Designing a minibinder against a gluconate 2-dehydrogenase subunit 3 family protein

The surface that this binder covers is mostly helical, with some strand and loop alongside, and it mixes aromatic side chains with polar and charged ones. It belongs to the target, a bacterial protein of the gluconate 2-dehydrogenase subunit 3 family. Every structure here is predicted, and every verdict on binding is computed from those structures rather than measured.

Target sequence: MNPSRRNFIKTIAVGMLGKGLISSFPFQAFGETEKFEDGFEIQKGFKVFNRETQKSMEALADTLVPGAKKLGIRQIFMDNISKDPGAAGFFDAGFWNLDTISKTRFKKPFYALEKKEEKEEVINHVSVKNRTFFKQFRETVINLYYTHPEVWKKLSYNGPPQPRGFMDYSSPPKV

Starting binder, 64 residues: MTEKEREAIVITLFLIQFVLKITLEKLEELKKTGINKEEIQKAIEIVKKAMEENLEAIEDVDDQ

Two binder helices meet the target. The first runs from target R131 and T132 past F90 and W96 to F46, and the second returns from target W96 toward K129 and R131. Each candidate makes one or more swaps in the best binder so far, called the current lead, and is compared with it.

Candidate 1. Binder L55, in the second helix, rests against target N97 and T100. What happens when L55T makes it smaller and more polar? Prediction: The modelled interface is essentially unchanged, and the starting design remains the current lead. Threonine only grazes target N97, while binder F14, L15 and F18 gain contacts with target N130, F90 and F46, respectively. These gains may offset the lost packing.

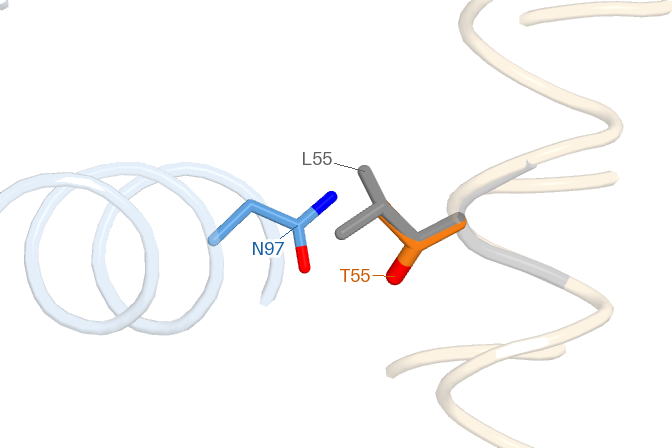
L55T beside target N97, with the old side chain gray, the new one orange and target residues blue, as in all the close-ups. These views use one predicted model apiece and draw its polar contacts as dashes; the text counts only contacts that most of the models share.

Candidate 2. Binder I58, in the second helix, lightly brushes target N97, K129 and N130. How does the amide of I58Q fare among these polar neighbours? Prediction: The swap is expected to reduce affinity sharply, and no reliable bound arrangement emerges. The light contacts do not explain so large an effect, though isoleucine may help hold the binder's helices together.

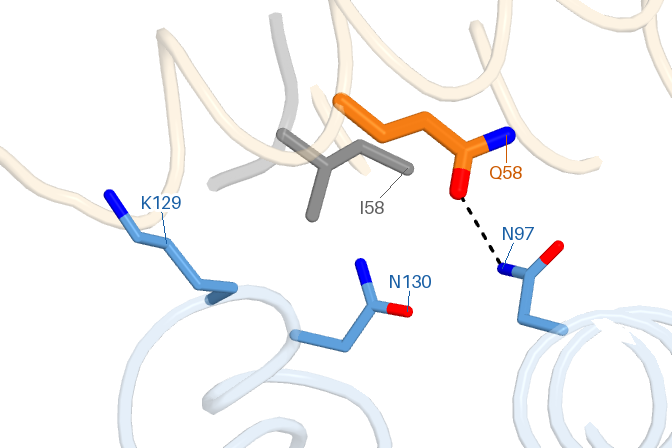
I58Q with target N97, K129 and N130.

Candidate 3. In the first helix, binder K21 lies against target W96 and forms a salt bridge with target D92. What follows from K21N? Prediction: This is expected to be a far weaker binder, and its placement on the target is uncertain. Asparagine has no charge to pair with the aspartate and is probably too short to cover the tryptophan ring.

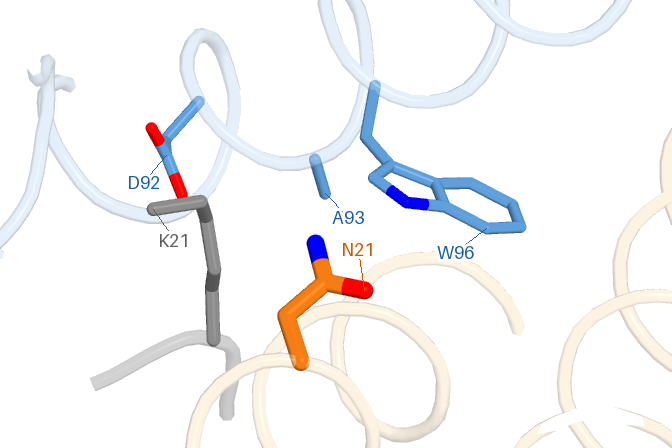
K21N with target D92, A93 and W96.

Candidate 4. Binder F14, in the first helix, nestles among target F90, A93, G94 and F133. What does adding a hydroxyl through F14Y do? Prediction: The modelled interface improves, and this becomes the current lead. Tyrosine keeps those contacts and adds a hydrogen bond to target N130. The site seems to suit a ring that packs on nonpolar groups while its tip reaches a polar edge.

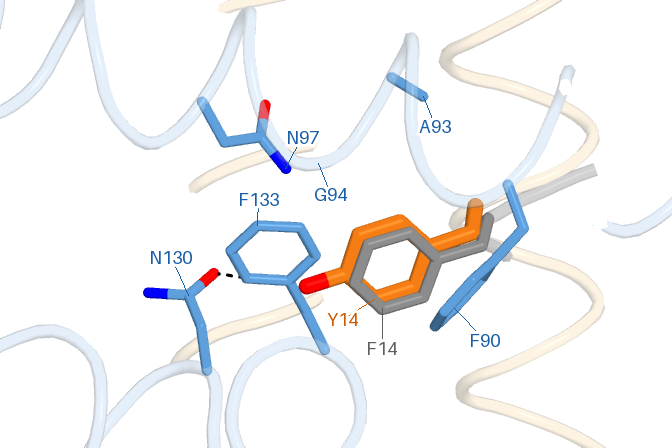
F14Y among target F90, A93, G94, N130 and F133.

Candidate 5. Binder K26 hydrogen-bonds to the backbone of target G45, binder I58 skims target N97, K129 and N130, and binder V61 has no lasting contact. How do the conservative swaps K26R/I58L/V61I play out? Prediction: Together they are predicted to diminish binding greatly. Arginine loses the hold on target G45, while leucine and isoleucine behave much like their predecessors. The lost bond or altered packing inside the binder could be responsible, but no swap is isolated.

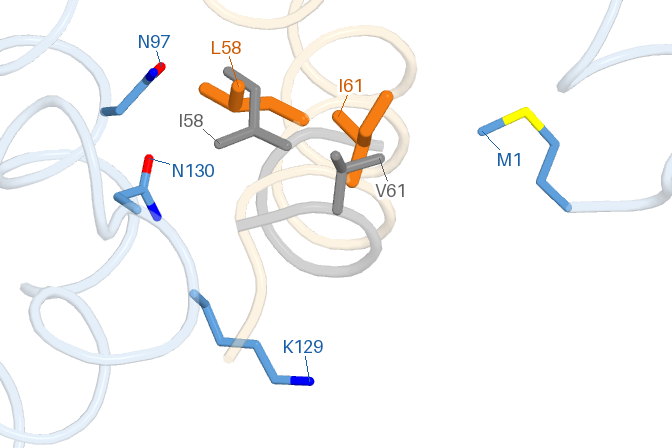
I58L and V61I with target M1, N97, K129 and N130.

Candidate 6. Binder F18, in the first helix, sits against target I42, V48 and G89. What does a hydroxyl do here, in F18Y? Prediction: It is expected to reduce affinity, so phenylalanine stays. Tyrosine touches the same residues but gains no hydrogen bond. A hydroxyl in this greasy patch probably gives up water without finding a replacement partner.

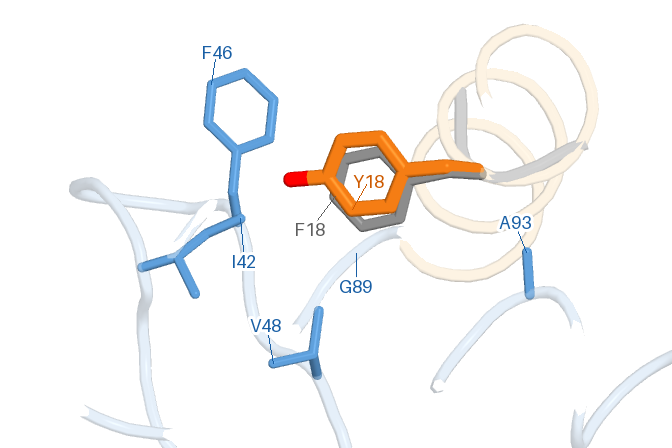
F18Y with target I42, F46, V48 and G89.

Candidate 7. Binder E39 makes no steady contact, binder D63 forms a salt bridge with target K129, and the binder's terminal Q64 just reaches target V128 and R131. What comes of E39K/D63S/Q64M? Prediction: The trio is predicted to boost binding, and all three swaps enter the current lead. The binder shifts, serine touches target K129 without the salt bridge, and the methionine backbone hydrogen-bonds to target R131. A better-seated tail or reduced negative charge may help, though the credit cannot be divided.

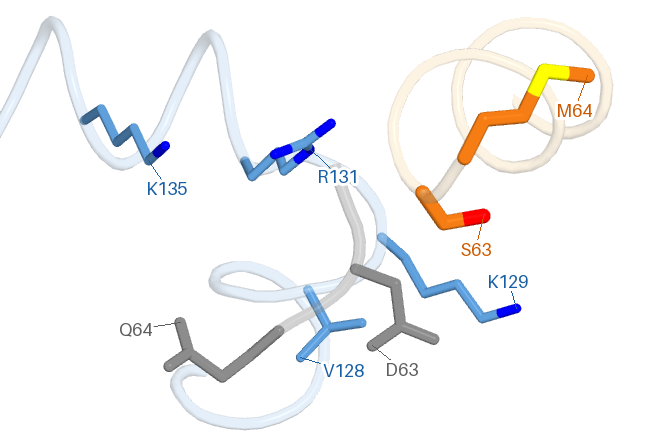
D63S and Q64M with target V128, K129, R131 and K135.

Candidate 8. Binder I11 now leans on target F90, binder L55 on target N97, T100 and I101, and binder S63 on target K129. What is the effect of I11V/L55Y/S63Y? Prediction: The modelled interface deteriorates severely. Valine scarcely reaches target F90, binder Y55 loses target T100, and binder Y63 adds target V128. Poorer packing at positions 11 and 55 may outweigh the gains, which include a salt bridge from binder E3 to target R131.

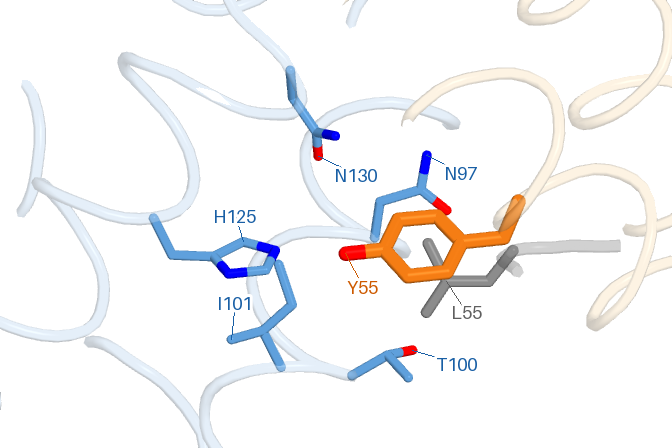
L55Y with target N97, T100, I101, H125 and N130.

Candidate 9. Along the first helix, binder R6 lies near the like charge of target R131, binder L15 grazes target F25, and binder F18 meets target F27, I42, V48 and G89. How does R6K/L15K/F18D fare? Prediction: It is expected to be a much weaker binder, with no dependable pose. Putting aspartate into a hydrophobic patch is a plausible cause, although either lysine could contribute.

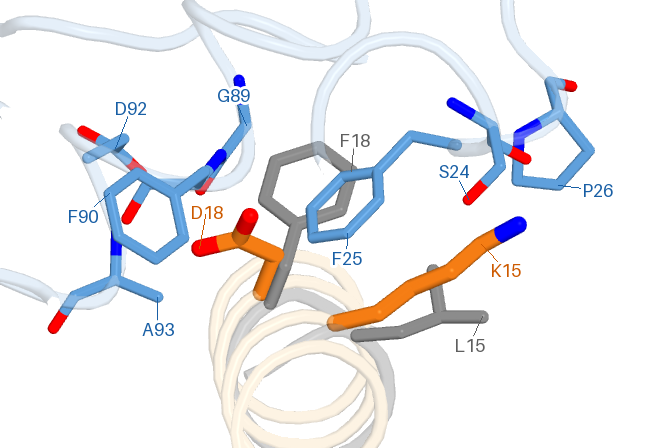
F18D and L15K, laid onto the earlier pose, near target F25, G89, F90 and D92.

Candidate 10. Binder E25, in the first helix, has only glancing contact with target K47 and N50. What does the large ring of E25W bring? Prediction: The swap is predicted to diminish binding substantially. Tryptophan lies against target G45 and F46 and hydrogen-bonds to the G45 backbone. These added contacts do not explain the result, and they show that touching more of the target need not help.

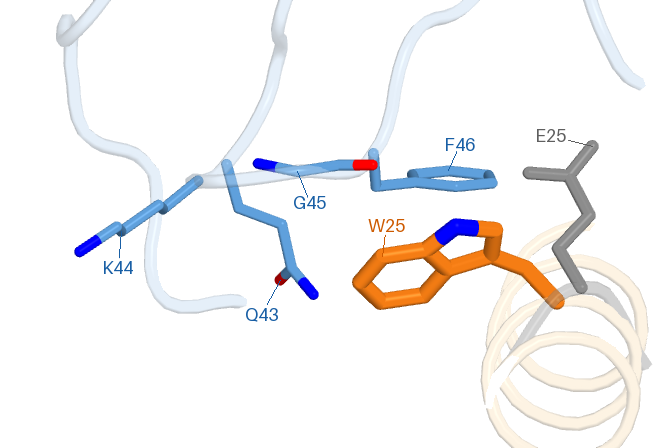
E25W beside target Q43, K44, G45 and F46.

Candidate 11. Binder L55 covers target N97, T100 and I101. What does L55Y do by itself? Prediction: The modelled interface deteriorates. Tyrosine keeps target N97 and T100 but loses I101, and binder Q17 loses its hydrogen bond to target N97. The ring may be too bulky to sit here without disturbing its neighbours. The drop is smaller than in candidate 8, suggesting that I11V, S63Y or both added harm there.

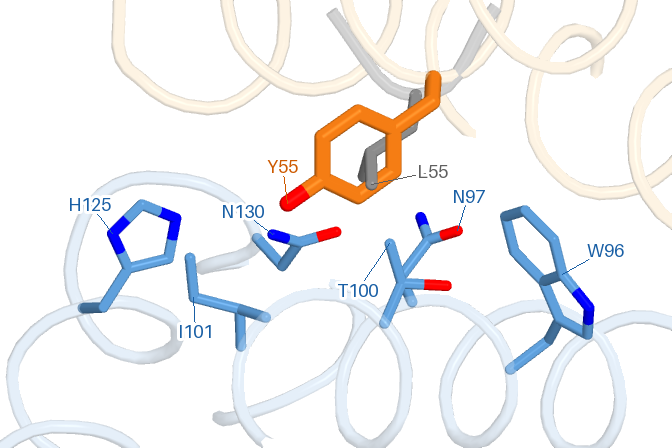
L55Y among target W96, N97, T100 and I101.

Candidate 12. Binder I58 still makes only faint contact with target N97, K129 and N130. What if I58H places a polar ring there? Prediction: A far weaker binder is expected, and the model cannot place it with confidence. Together with the glutamine result, this suggests that the position needs isoleucine's nonpolar character, and perhaps its shape.

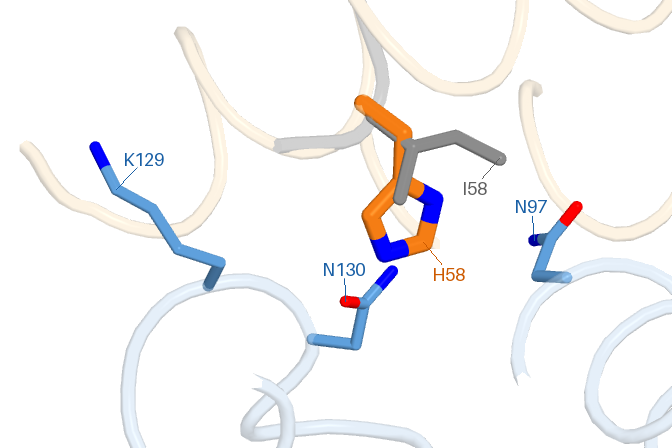
I58H, laid onto the earlier pose, with target N97, K129 and N130.

Candidate 13. Binder L55 spans target N97, T100 and I101. How does the flexible amide of L55Q compare? Prediction: It is expected to reduce affinity greatly. Glutamine retains only target N97, and probably brings a polar tip where leucine offered nonpolar cover. Since the shorter threonine was tolerated in the starting design, length and polarity together may matter more than lost contact alone.

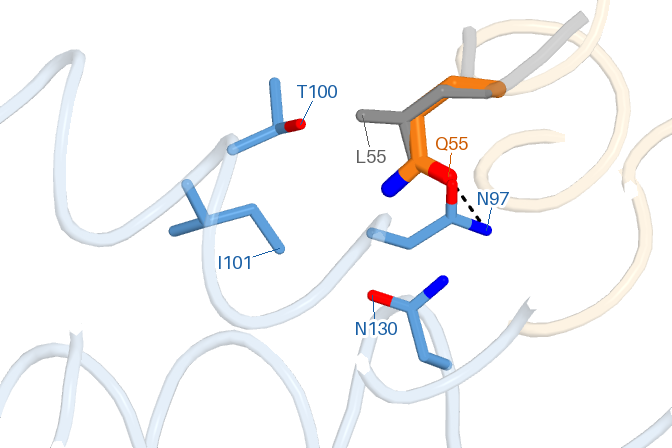
L55Q with target N97, T100, I101 and N130.

Candidate 14. In the current lead, binder Y14 contacts target F90 and F133, binder M51 touches target W96, and binder L55 meets target N97, T100 and I101. What happens with the bulkier Y14W/M51F/L55Y? Prediction: The set is predicted to diminish binding. The pose moves, tryptophan reaches more of the target, phenylalanine stays on target W96, and tyrosine hydrogen-bonds to target N97 and N130. Binder Q17 again loses its bond to target N97. L55Y alone also did harm, so the effects of the other swaps remain unclear.

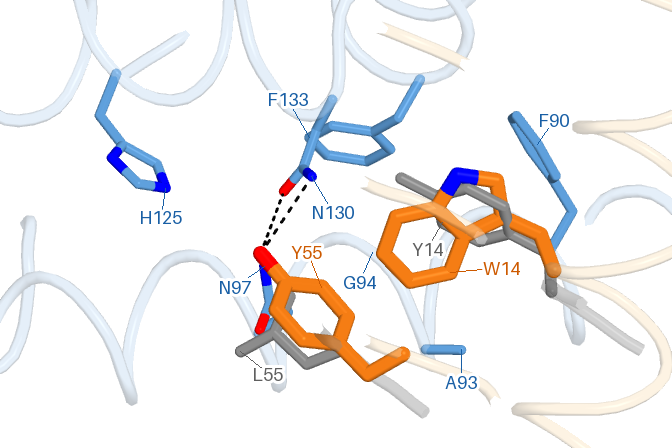
Y14W and L55Y with target F90, A93, N97, N130 and F133.

Candidate 15. Binder M51, in the second helix, rests on target W96. What does trimming it through M51A do? Prediction: The swap is expected to enhance affinity, and it joins the current lead. Alanine still touches target W96, and binder E3 regains its salt bridge with target R131. A small, helix-favoring side chain may let the binder settle more comfortably around the tryptophan.

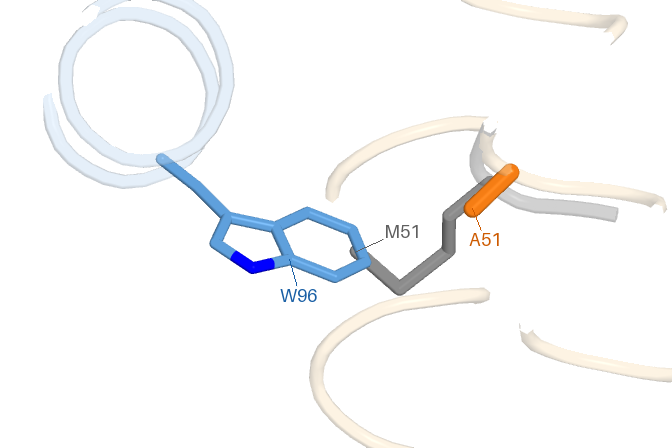
M51A beside target W96.

Candidate 16. Binder Y14 now fits against target F90, G94 and F133. How does the site respond to Y14R? Prediction: The modelled interface deteriorates drastically, leaving no trustworthy pose. Arginine probably cannot replace the ring's packing, and burying its charge among phenylalanines would be costly.

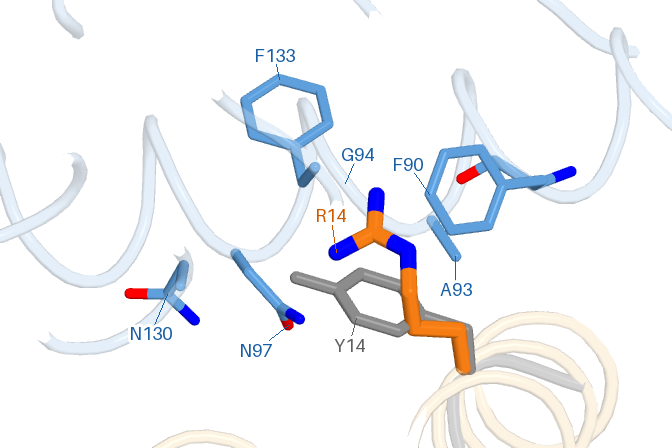
Y14R, laid onto the earlier pose, among target F90, G94, N130 and F133.

Candidate 17. Binder F18 contacts target I42, V48 and G89, binder E59 hydrogen-bonds to target H125, and binder D62 hydrogen-bonds to target R131 and T132. What results from F18Y/E59M/D62E? Prediction: This is expected to be a much weaker binder. Tyrosine adds contact with target F27 and the new glutamate forms a salt bridge with target R131. However, binder M59 cannot keep the bond to target H125, and binder S63 and M64 lose contacts with target K129 and R131. These losses may compound the cost of F18Y seen earlier.

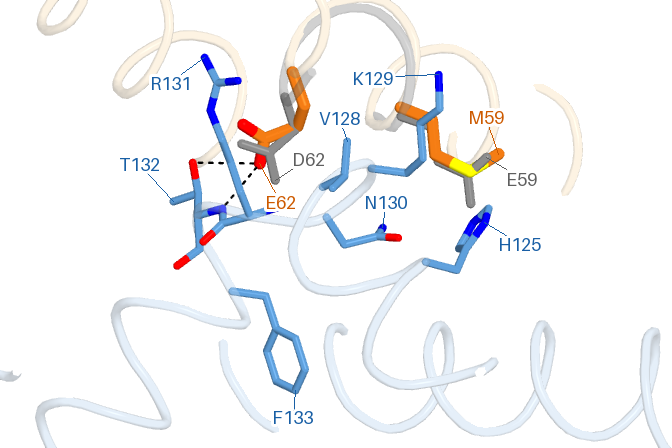
D62E and E59M with target H125, K129, R131 and T132.

Candidate 18. Besides bonding to target H125, binder E59 in the second helix lies against target K129. What does reversing its charge through E59K do? Prediction: It is predicted to diminish binding sharply. The new lysine touches target I101 and K129, but the histidine bond is gone. That loss, with a positive charge now beside the target's lysine, is the likely reason.

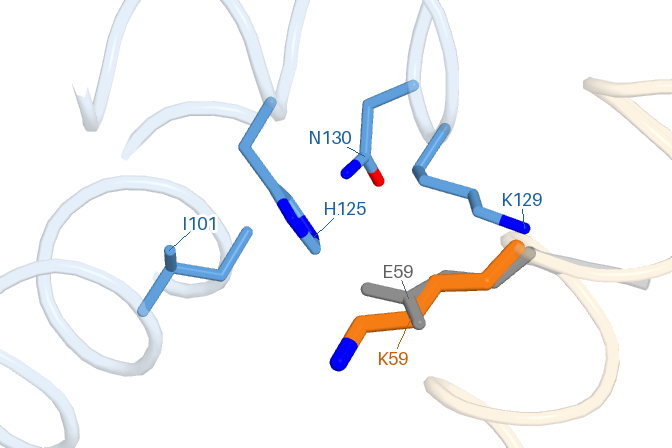
E59K with target I101, H125, K129 and N130.

Candidate 19. Binder Q17 lies on target A93 and W96 and bonds to N97, binder F18 covers target I42, V48 and G89, and binder L55 touches target N97. Where does Q17K/F18E/L55Y lead? Prediction: The combination is expected to reduce affinity steeply. In a shifted pose, lysine keeps the bond to target N97, which tyrosine also touches. Glutamate leaves target I42 and V48, bonds to the backbone of target A93 and approaches the negative target D92. Lost hydrophobic packing and charge repulsion probably add to the cost of L55Y.

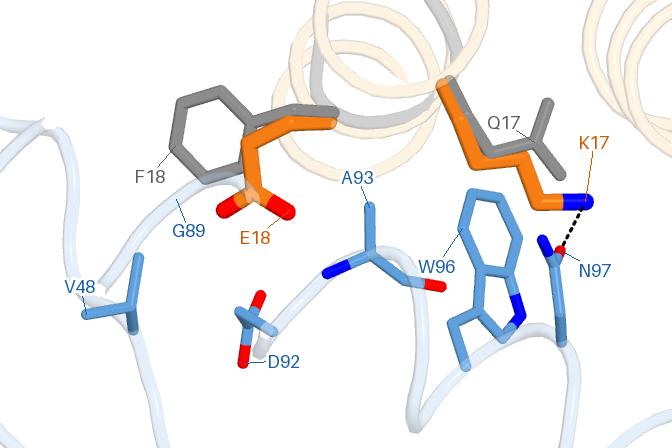
F18E and Q17K with target V48, G89, D92, A93, W96 and N97.

The best design overall is candidate 15, which carries F14Y/E39K/M51A/D63S/Q64M. It is expected to be a far stronger binder than the starting design, and its interface is modelled with confidence.

Final binder: MTEKEREAIVITLYLIQFVLKITLEKLEELKKTGINKEKIQKAIEIVKKAAEENLEAIEDVDSM

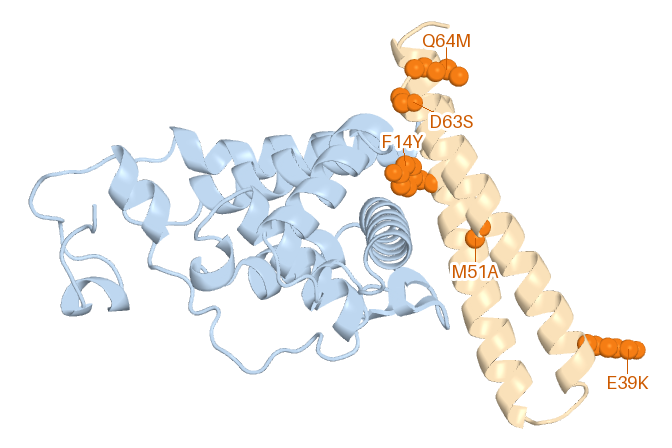
The whole final complex, with the target pale blue, the binder pale orange and the side chains that differ from the start as orange spheres.

On the binder's first helix, the predictions favor two aromatic anchors. Tyrosine does best at position 14, against target F90, G94 and F133, although its bond to target N130 comes and goes and is absent from the final model. Phenylalanine suits position 18, over target I42 and V48. Binder K21 appears to need its length and charge for target W96 and D92, while binder I11 and Q17 keep their contacts with target F90 and N97.

On the second helix, the predictions favor a small alanine at 51 beside target W96, leucine at 55 and isoleucine at 58, however little that isoleucine touches the target. Acidic residues at binder positions 59 and 62 supply hydrogen bonds to target H125, R131 and T132. The binder's serine and methionine tail is supported only as a package with E39K.

The predictions argue against charges at the aromatic anchors, an unpaired hydroxyl at binder position 18, tryptophan at 25, tyrosine or glutamine at 55, polar residues at 58 and a positive charge at 59. Larger side chains often add contacts here without improving the modelled interface, so matching the local chemistry and space is the better guide.